# Reading a minibinder interface on a DUF4426 protein

The binder covers a patch of strands and neighboring loops on a DUF4426 domain-containing protein from Pseudomonadota. This surface mixes glycines, histidines and charged side chains, and the 87-residue minibinder meets it with two helices and an N-terminal loop.

Target sequence: MSDQRLIAYMLAAAVGASLPGSGVFAEAQAAEIAASAQTSNQGGVKITVQPRGFPPGAKTWDFAITLETHTQPLDDDLAKAATLLADGKPARPRGWEGSPPGGHHRKGVLHFDAITPLPQTVELQIRQTGEASPRIFRWQLGPRP

Starting binder sequence: MDPLDEGLSPEERRKRRERAAIYRYFSRKGERADRIILRRYRRFMRRHGGRLSEEEKEAAEQRRFEIMDAIFEAIEAVRDAFLEAVA

Predicted structure:
Amino acid sequence: MSDQRLIAYMLAAAVGASLPGSGVFAEAQAAEIAASAQTSNQGGVKITVQPRGFPPGAKTWDFAITLETHTQPLDDDLAKAATLLADGKPARPRGWEGSPPGGHHRKGVLHFDAITPLPQTVELQIRQTGEASPRIFRWQLGPRP
Amino acid sequence: MDPLDEGLSPEERRKRRERAAIYRYFSRKGERADRIILRRYRRFMRRHGGRLSEEEKEAAEQRRFEIMDAIFEAIEAVRDAFLEAVA
């Protein structure tokens, strides 16, 4: 029985257990540059954000974003709905490269200018039309003061 | 000019435009599939919904969502193959 639900379950399990946490410094270095995906599931809309990393010398920072819903069309322009906070200082997206507004499933990349010097905290805020407050996605890039 | 084009070579701009067209094409396919499934679901509910329990109505809606999810996964897989070919 090859069922799409079984395949989806196996893929979700593989992602959730992809690194068992045994790798010491070699995997710690990879984890330092790999920002984990974060998910917000509110109001029938699930938003998943995966940063593509913050490598030295990068000109842009890219956030892979998936939006999924069964209940309402996803009509927002994400370049207008999102704000990045670098150590609390706001920045706007350069643009969105992905599925255009509309539909019930959207995927793409939100692009920002890279910020120098590297901030200690990066926070992506996304407020869709009709939401009372923005969804918050936060990553720690350096040691906390 | 699109801000995403700044600093890109003509070849990089072409590839970005090709990726944008791929995203639009498969987004339209997904929206069309969603409309077809919703129309068929609504027809089913008009014909049979008055004889269904609340649990049966919820099961029918959940099945519609499962069908939507499966179709979007398939469309995404094909889209991603096209995106990879352009990269």

All structures and binding effects here come from computer modelling rather than experiment. Each design is built on the running best and compared with it, and only improvements are carried forward. Residues belong to the binder unless identified as the target's.

## Tyr23Leu + Arg79Glu

Tyr23, in helix 1, lies over target Glu97, Gly98 and Ser99. Arg79, in helix 2, sits against target Lys107, another positive charge. What follows from shrinking one and reversing the other's charge?

Prediction: The pair is predicted to boost binding greatly and becomes the running best. Leu23 touches target Gly98 and Lys107, and Glu79 forms a salt bridge with that lysine. Relief of charge repulsion is a likely reason, though neither substitution is tested alone here.

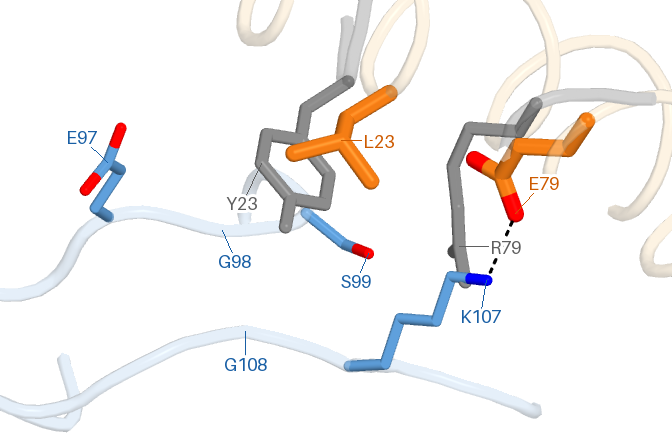
Tyr23Leu + Arg79Glu near target Glu97, Gly98 and Lys107, with old side chains gray, new ones orange and target residues blue. In every panel, a dashed line is a polar contact in that particular model; a bond that most other predictions lack is treated as absent in the text.

## Arg16His + Glu79Gln

Arg16, in helix 1, rests against target Glu97, while Glu79 pairs with target Lys107. Can largely neutral side chains stand in?

Prediction: This design is computed to be strongly unfavorable. His16 still meets target Glu97, but Gln79 only grazes the lysine. Weaker electrostatic attraction at either site could be responsible.

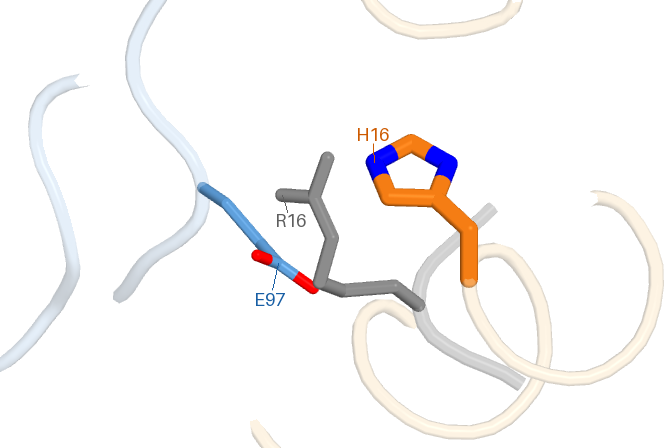
Arg16His beside target Glu97.

## Phe65Pro

Phe65, in helix 2, leans on target His70 and Thr71. How does proline fare here?

Prediction: Proline is predicted to diminish binding sharply. It still touches target His70, but Arg64 loses its hydrogen bond to that residue's backbone, and Met68 leaves target His70 and His104. Lacking a backbone NH, proline probably distorts the helix.

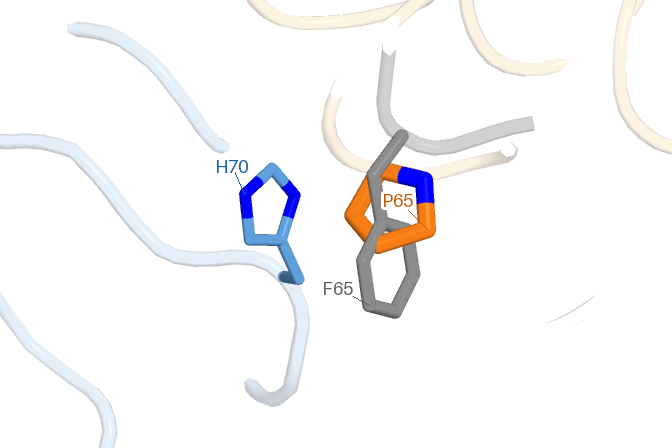
Phe65Pro and target His70, with the old binder overlaid on the new pose.

## Glu79Gln

What happens when Glu79, salt-bridged to target Lys107, becomes glutamine with no other substitution?

Prediction: Predicted binding is essentially unchanged. Gln79 makes no lasting contact, and Asp80 also loses its bridge to the lysine. Avoiding a positive charge at 79 may therefore matter more than forming an ion pair. The result also points to Arg16His in the earlier paired loss.

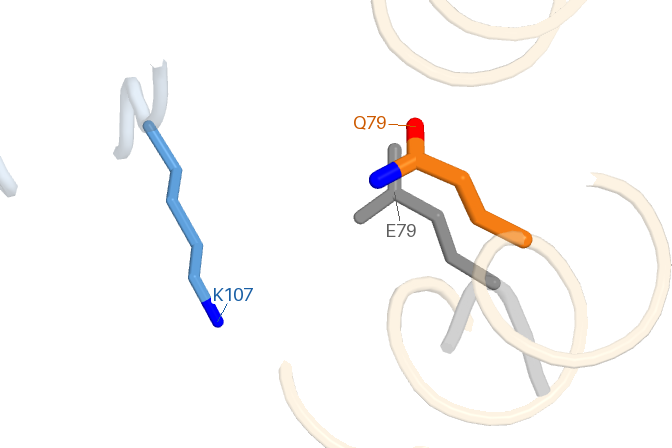
Glu79Gln near target Lys107.

## Leu83Ser + Glu84Val

Near the end of helix 2, Leu83 just brushes target Lys107, and Glu84 has no regular partner. What does changing them do?

Prediction: The pair is computed to be highly unfavorable. Neither new residue holds a target contact, yet the binder shifts, and Arg19, Ser27 and Glu31 lose theirs. Local contacts do not explain this, though serine and valine both favor helices less than the residues they replace.

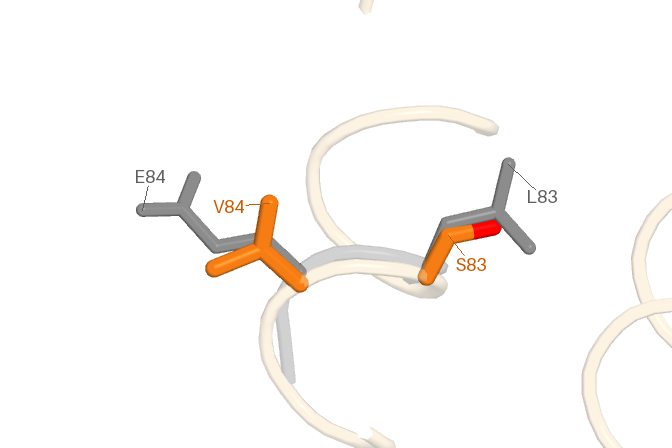
Leu83Ser + Glu84Val, with the old binder overlaid on the new pose and no target residue close enough to draw.

## Arg16Asn

Arg16 lies against target Glu97. Will a short, neutral amide serve?

Prediction: Asparagine is predicted to diminish binding severely, and no reliable bound arrangement emerges. There are thus no new contacts to interpret, but together with the histidine result this suggests that arginine's length or charge matters.

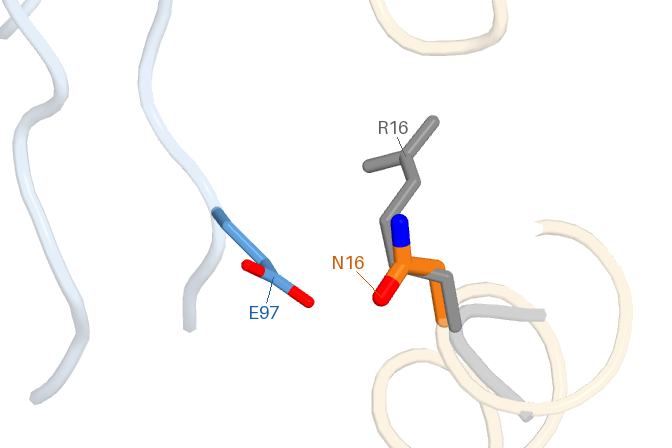
Arg16Asn and target Glu97, with the variant overlaid on the earlier design's pose.

## Asp34Lys

Asp34, in helix 1, touches and hydrogen-bonds to target His104. What does reversing its charge do?

Prediction: The reversal is computed to be unfavorable. Lys34 keeps the touch but loses the hydrogen bond, and Arg64 and Met68 leave target His70. Although Glu31 now bonds to target His104, the histidine appears to prefer an acceptor at position 34.

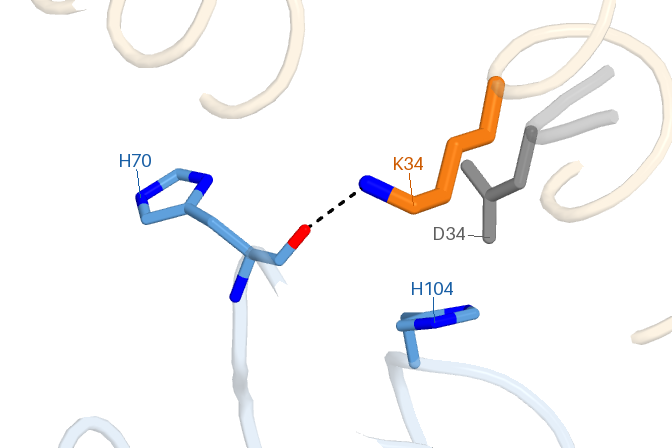
Asp34Lys with target His70 and His104.

## Phe65Tyr + Phe72His

In helix 2, Phe65 contacts target His70 and Thr71, and Phe72 contacts target His105. How do more polar rings compare?

Prediction: Together they are predicted to boost binding, giving a new running best. Both rings keep their partners, and Asp34 gains a hydrogen bond to the backbone of target His104. Polar aromatics may suit this histidine-rich surface, but their separate contributions are unresolved.

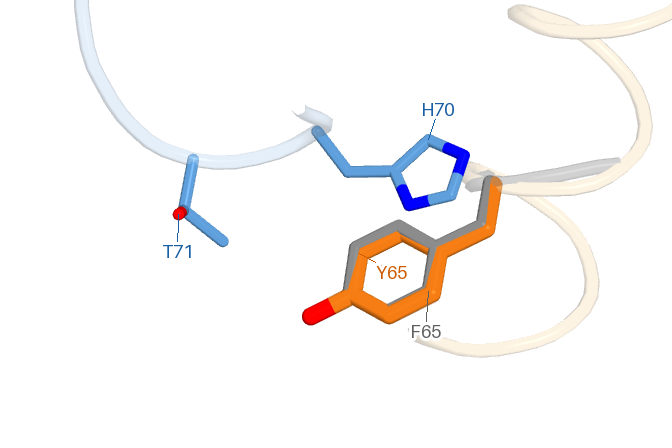
Phe65Tyr with target His70 and Thr71, the old binder overlaid on the new pose.

## Leu23Tyr

Leu23 touches target Gly98 and Lys107. What does restoring the original tyrosine do?

Prediction: The reversion is computed to be favorable and joins the running best. Tyr23 spans target Glu97, Gly98, Lys107 and Gly108, although Glu79 loses its salt bridge. Glycines leave the strand backbone exposed, which probably suits a broad, flat ring. In hindsight, Arg79Glu likely drove the first gain.

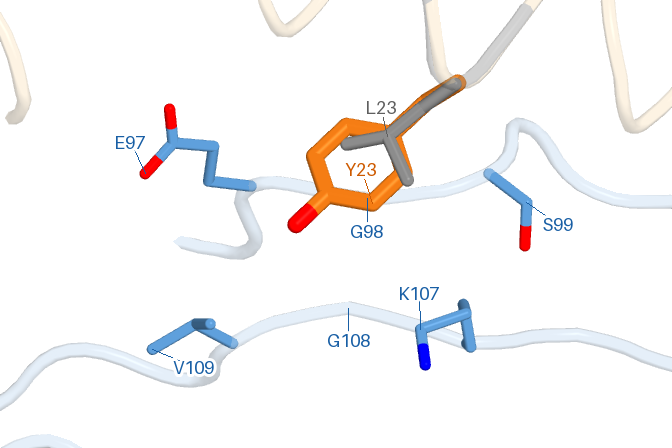
Leu23Tyr over target Glu97, Gly98, Lys107 and Gly108, the old binder overlaid on the new pose.

## Arg16Pro + Glu76Tyr

Arg16 meets target Glu97. Glu76, in helix 2, hydrogen-bonds to target His105 and pairs with target Lys107. What do proline and tyrosine offer instead?

Prediction: This combination is predicted to diminish binding. Pro16 scarcely reaches the glutamate, and Tyr76 rests on both partners without the hydrogen bond or salt bridge. Lost polar contacts, helix strain from proline, or both could account for it.

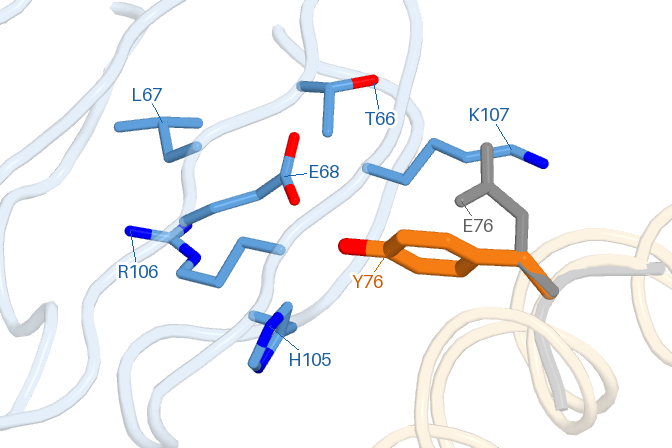
Glu76Tyr beside target His105 and Lys107.

## Glu31Gln + Asp34Glu

In helix 1, Glu31 touches target Gly103, and Asp34 bonds to the side chain and backbone of target His104. What if the first turns neutral and the second grows longer?

Prediction: The pair is computed to be roughly neutral and is not kept. Gln31 adds target Gly102 and Glu34 preserves the hydrogen bonds, while Arg64 and Met68 lose contacts. Either acid seems workable at 34.

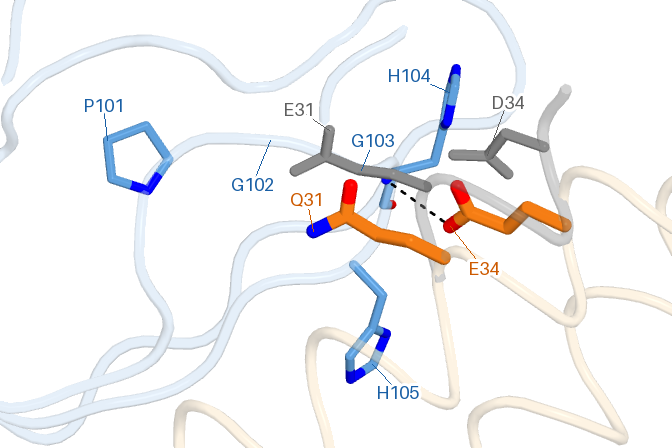
Glu31Gln + Asp34Glu along target Gly102, Gly103 and His104.

## Arg19Met + Asp69Glu

Arg19, in helix 1, forms a salt bridge with target Glu97. Asp69, in helix 2, hydrogen-bonds to target His70. How does the interface take a nonpolar residue and a longer acid?

Prediction: A large drop in binding is predicted. Glu69 keeps its hydrogen bond, whereas Met19 hardly contacts the glutamate. The missing Arg19 bridge is the likelier cause, even though Arg16 now forms one, but the substitutions are not separated.

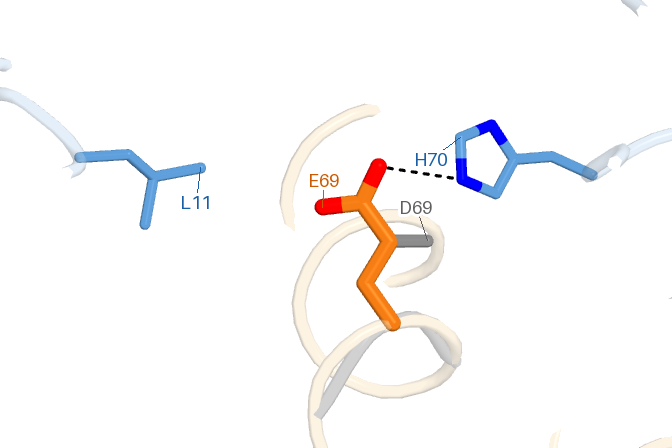
Asp69Glu with target Leu11 and His70, the old binder overlaid on the new pose.

## Glu31Ile + Tyr65Phe

Glu31 lies on target Gly103, and Tyr65 on target His70. What comes of making both less polar?

Prediction: Computed binding stays about level. Ile31 covers target Gly102 and Gly103, and Phe65 meets target His70 and Thr71. Unless the effects cancel, neither the charge at 31 nor the hydroxyl at 65 is essential.

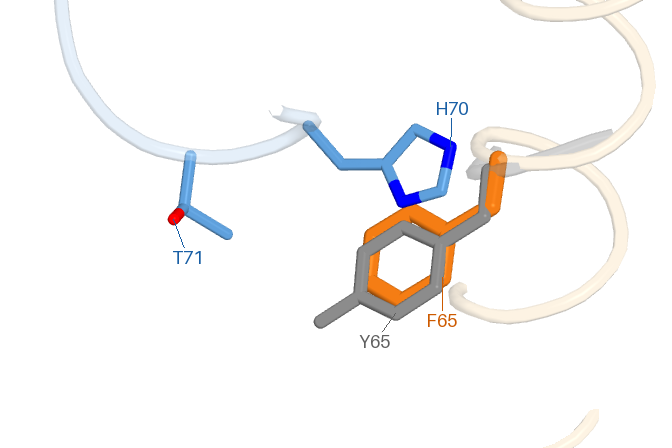
Tyr65Phe beside target His70 and Thr71.

## Arg24Tyr

Arg24, in helix 1, only skims target Pro100. What would a ring do there?

Prediction: Tyrosine is predicted to make little difference. It settles against the proline, but Ser27 loses that same partner and Glu79 leaves target Lys107, so the gain may simply be offset.

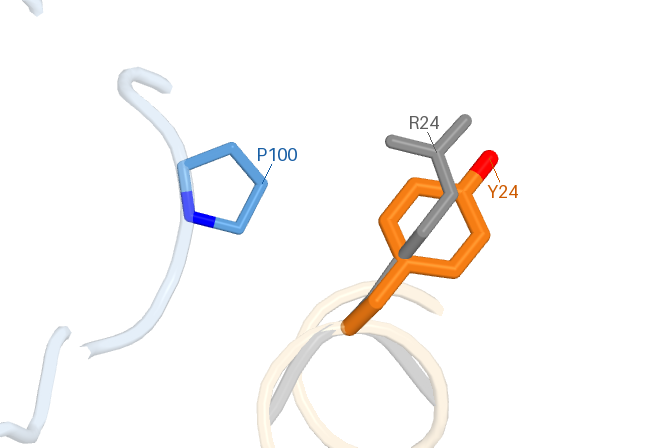
Arg24Tyr and target Pro100, with the old binder overlaid on the new pose.

## Leu4Met

Leu4, in the N-terminal loop, sits on target Arg94, Gly95, Glu97 and His111. How does a more flexible side chain compare?

Prediction: The substitution is computed to be about neutral. Met4 keeps these partners except the glutamate, and the Pro3 backbone gains a hydrogen bond to target Arg94. Either nonpolar residue appears to fill the site.

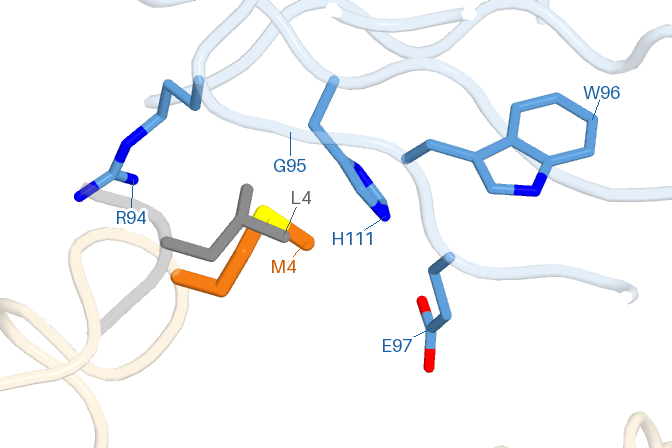
Leu4Met among target Arg94, Gly95, Glu97 and His111.

## Leu4Met + Asp80Phe

Leu4 covers the patch around target Gly95, while Asp80, in helix 2, pairs with target Lys107. What if methionine comes with a phenylalanine at 80?

Prediction: This pair is predicted to diminish binding. Phe80 finds no stable partner, and Tyr23 and Glu76 no longer rest against the lysine. Since Leu4Met alone changes little, Asp80Phe is the probable cause, perhaps by unsettling the contacts around that positive charge.

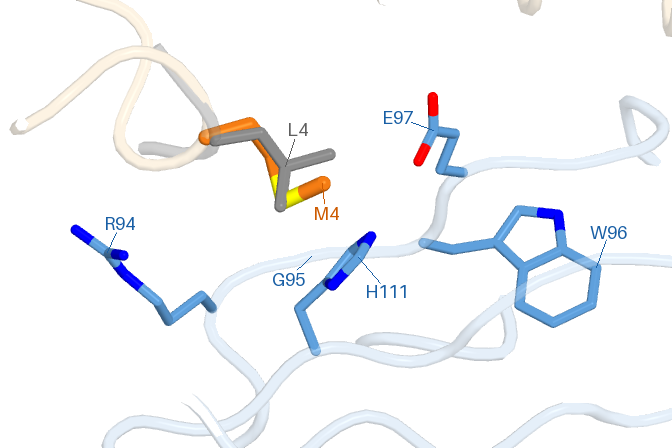
Leu4Met with target Arg94, Gly95, Glu97 and His111.

## Asp69Asn + Ala70Ser

Asp69 touches and hydrogen-bonds to target His70, while its helix neighbor Ala70 has no consistent target contact. What do an amide and a hydroxyl change?

Prediction: The design is computed to be unfavorable. Asn69 keeps only the hydrogen bond, Ser70 stays unpartnered, and Arg64 and Met68 leave target His70. The lost charge or a less stable helix could be responsible.

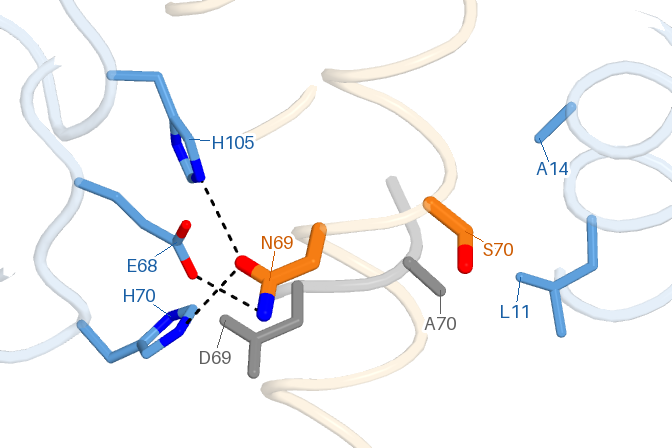
Asp69Asn + Ala70Ser near target Glu68, His70 and His105.

## The overall best design

The best design carries Phe65Tyr + Phe72His + Arg79Glu, with Tyr23 restored. It is predicted to bind far better than the start, and its interface is modelled with confidence.

Final binder sequence: MDPLDEGLSPEERRKRRERAAIYRYFSRKGERADRIILRRYRRFMRRHGGRLSEEEKEAAEQRRYEIMDAIHEAIEAVEDAFLEAVA

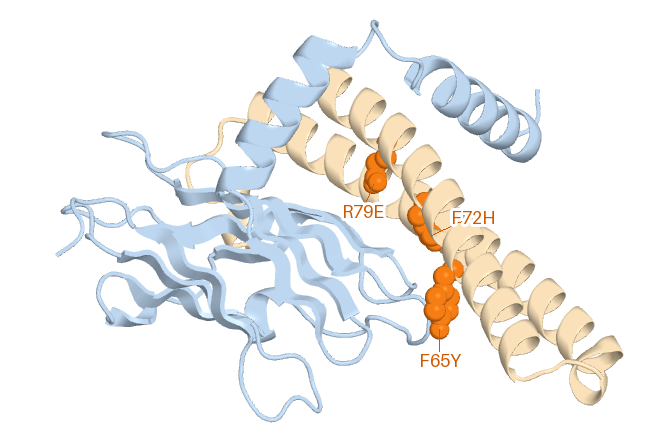
The final complex, with the target pale blue, the binder pale orange and side chains that differ from the start as orange spheres.

## What this target wants

The predictions favor charges that complement the target: arginines at 16 and 19 facing its Glu97, and acids at 76 and 80 around its Lys107, with glutamate or glutamine at 79. The evidence for 19 and 76 comes only from paired substitutions.

They also favor tyrosine at 23 over the target's glycine-rich strands, and leucine or methionine at 4. The target's histidines are best met by an acid at 34, an aromatic ring at 65, and probably aspartate at 69 and histidine at 72. Positions 24 and 31 appear tolerant.

The predictions argue against positive charge at 34 or 79, shorter neutral residues at 16, phenylalanine at 80 and proline within the helices. They also counsel care at 83 and 84, where residues with almost no target contact can still affect how the binder sits.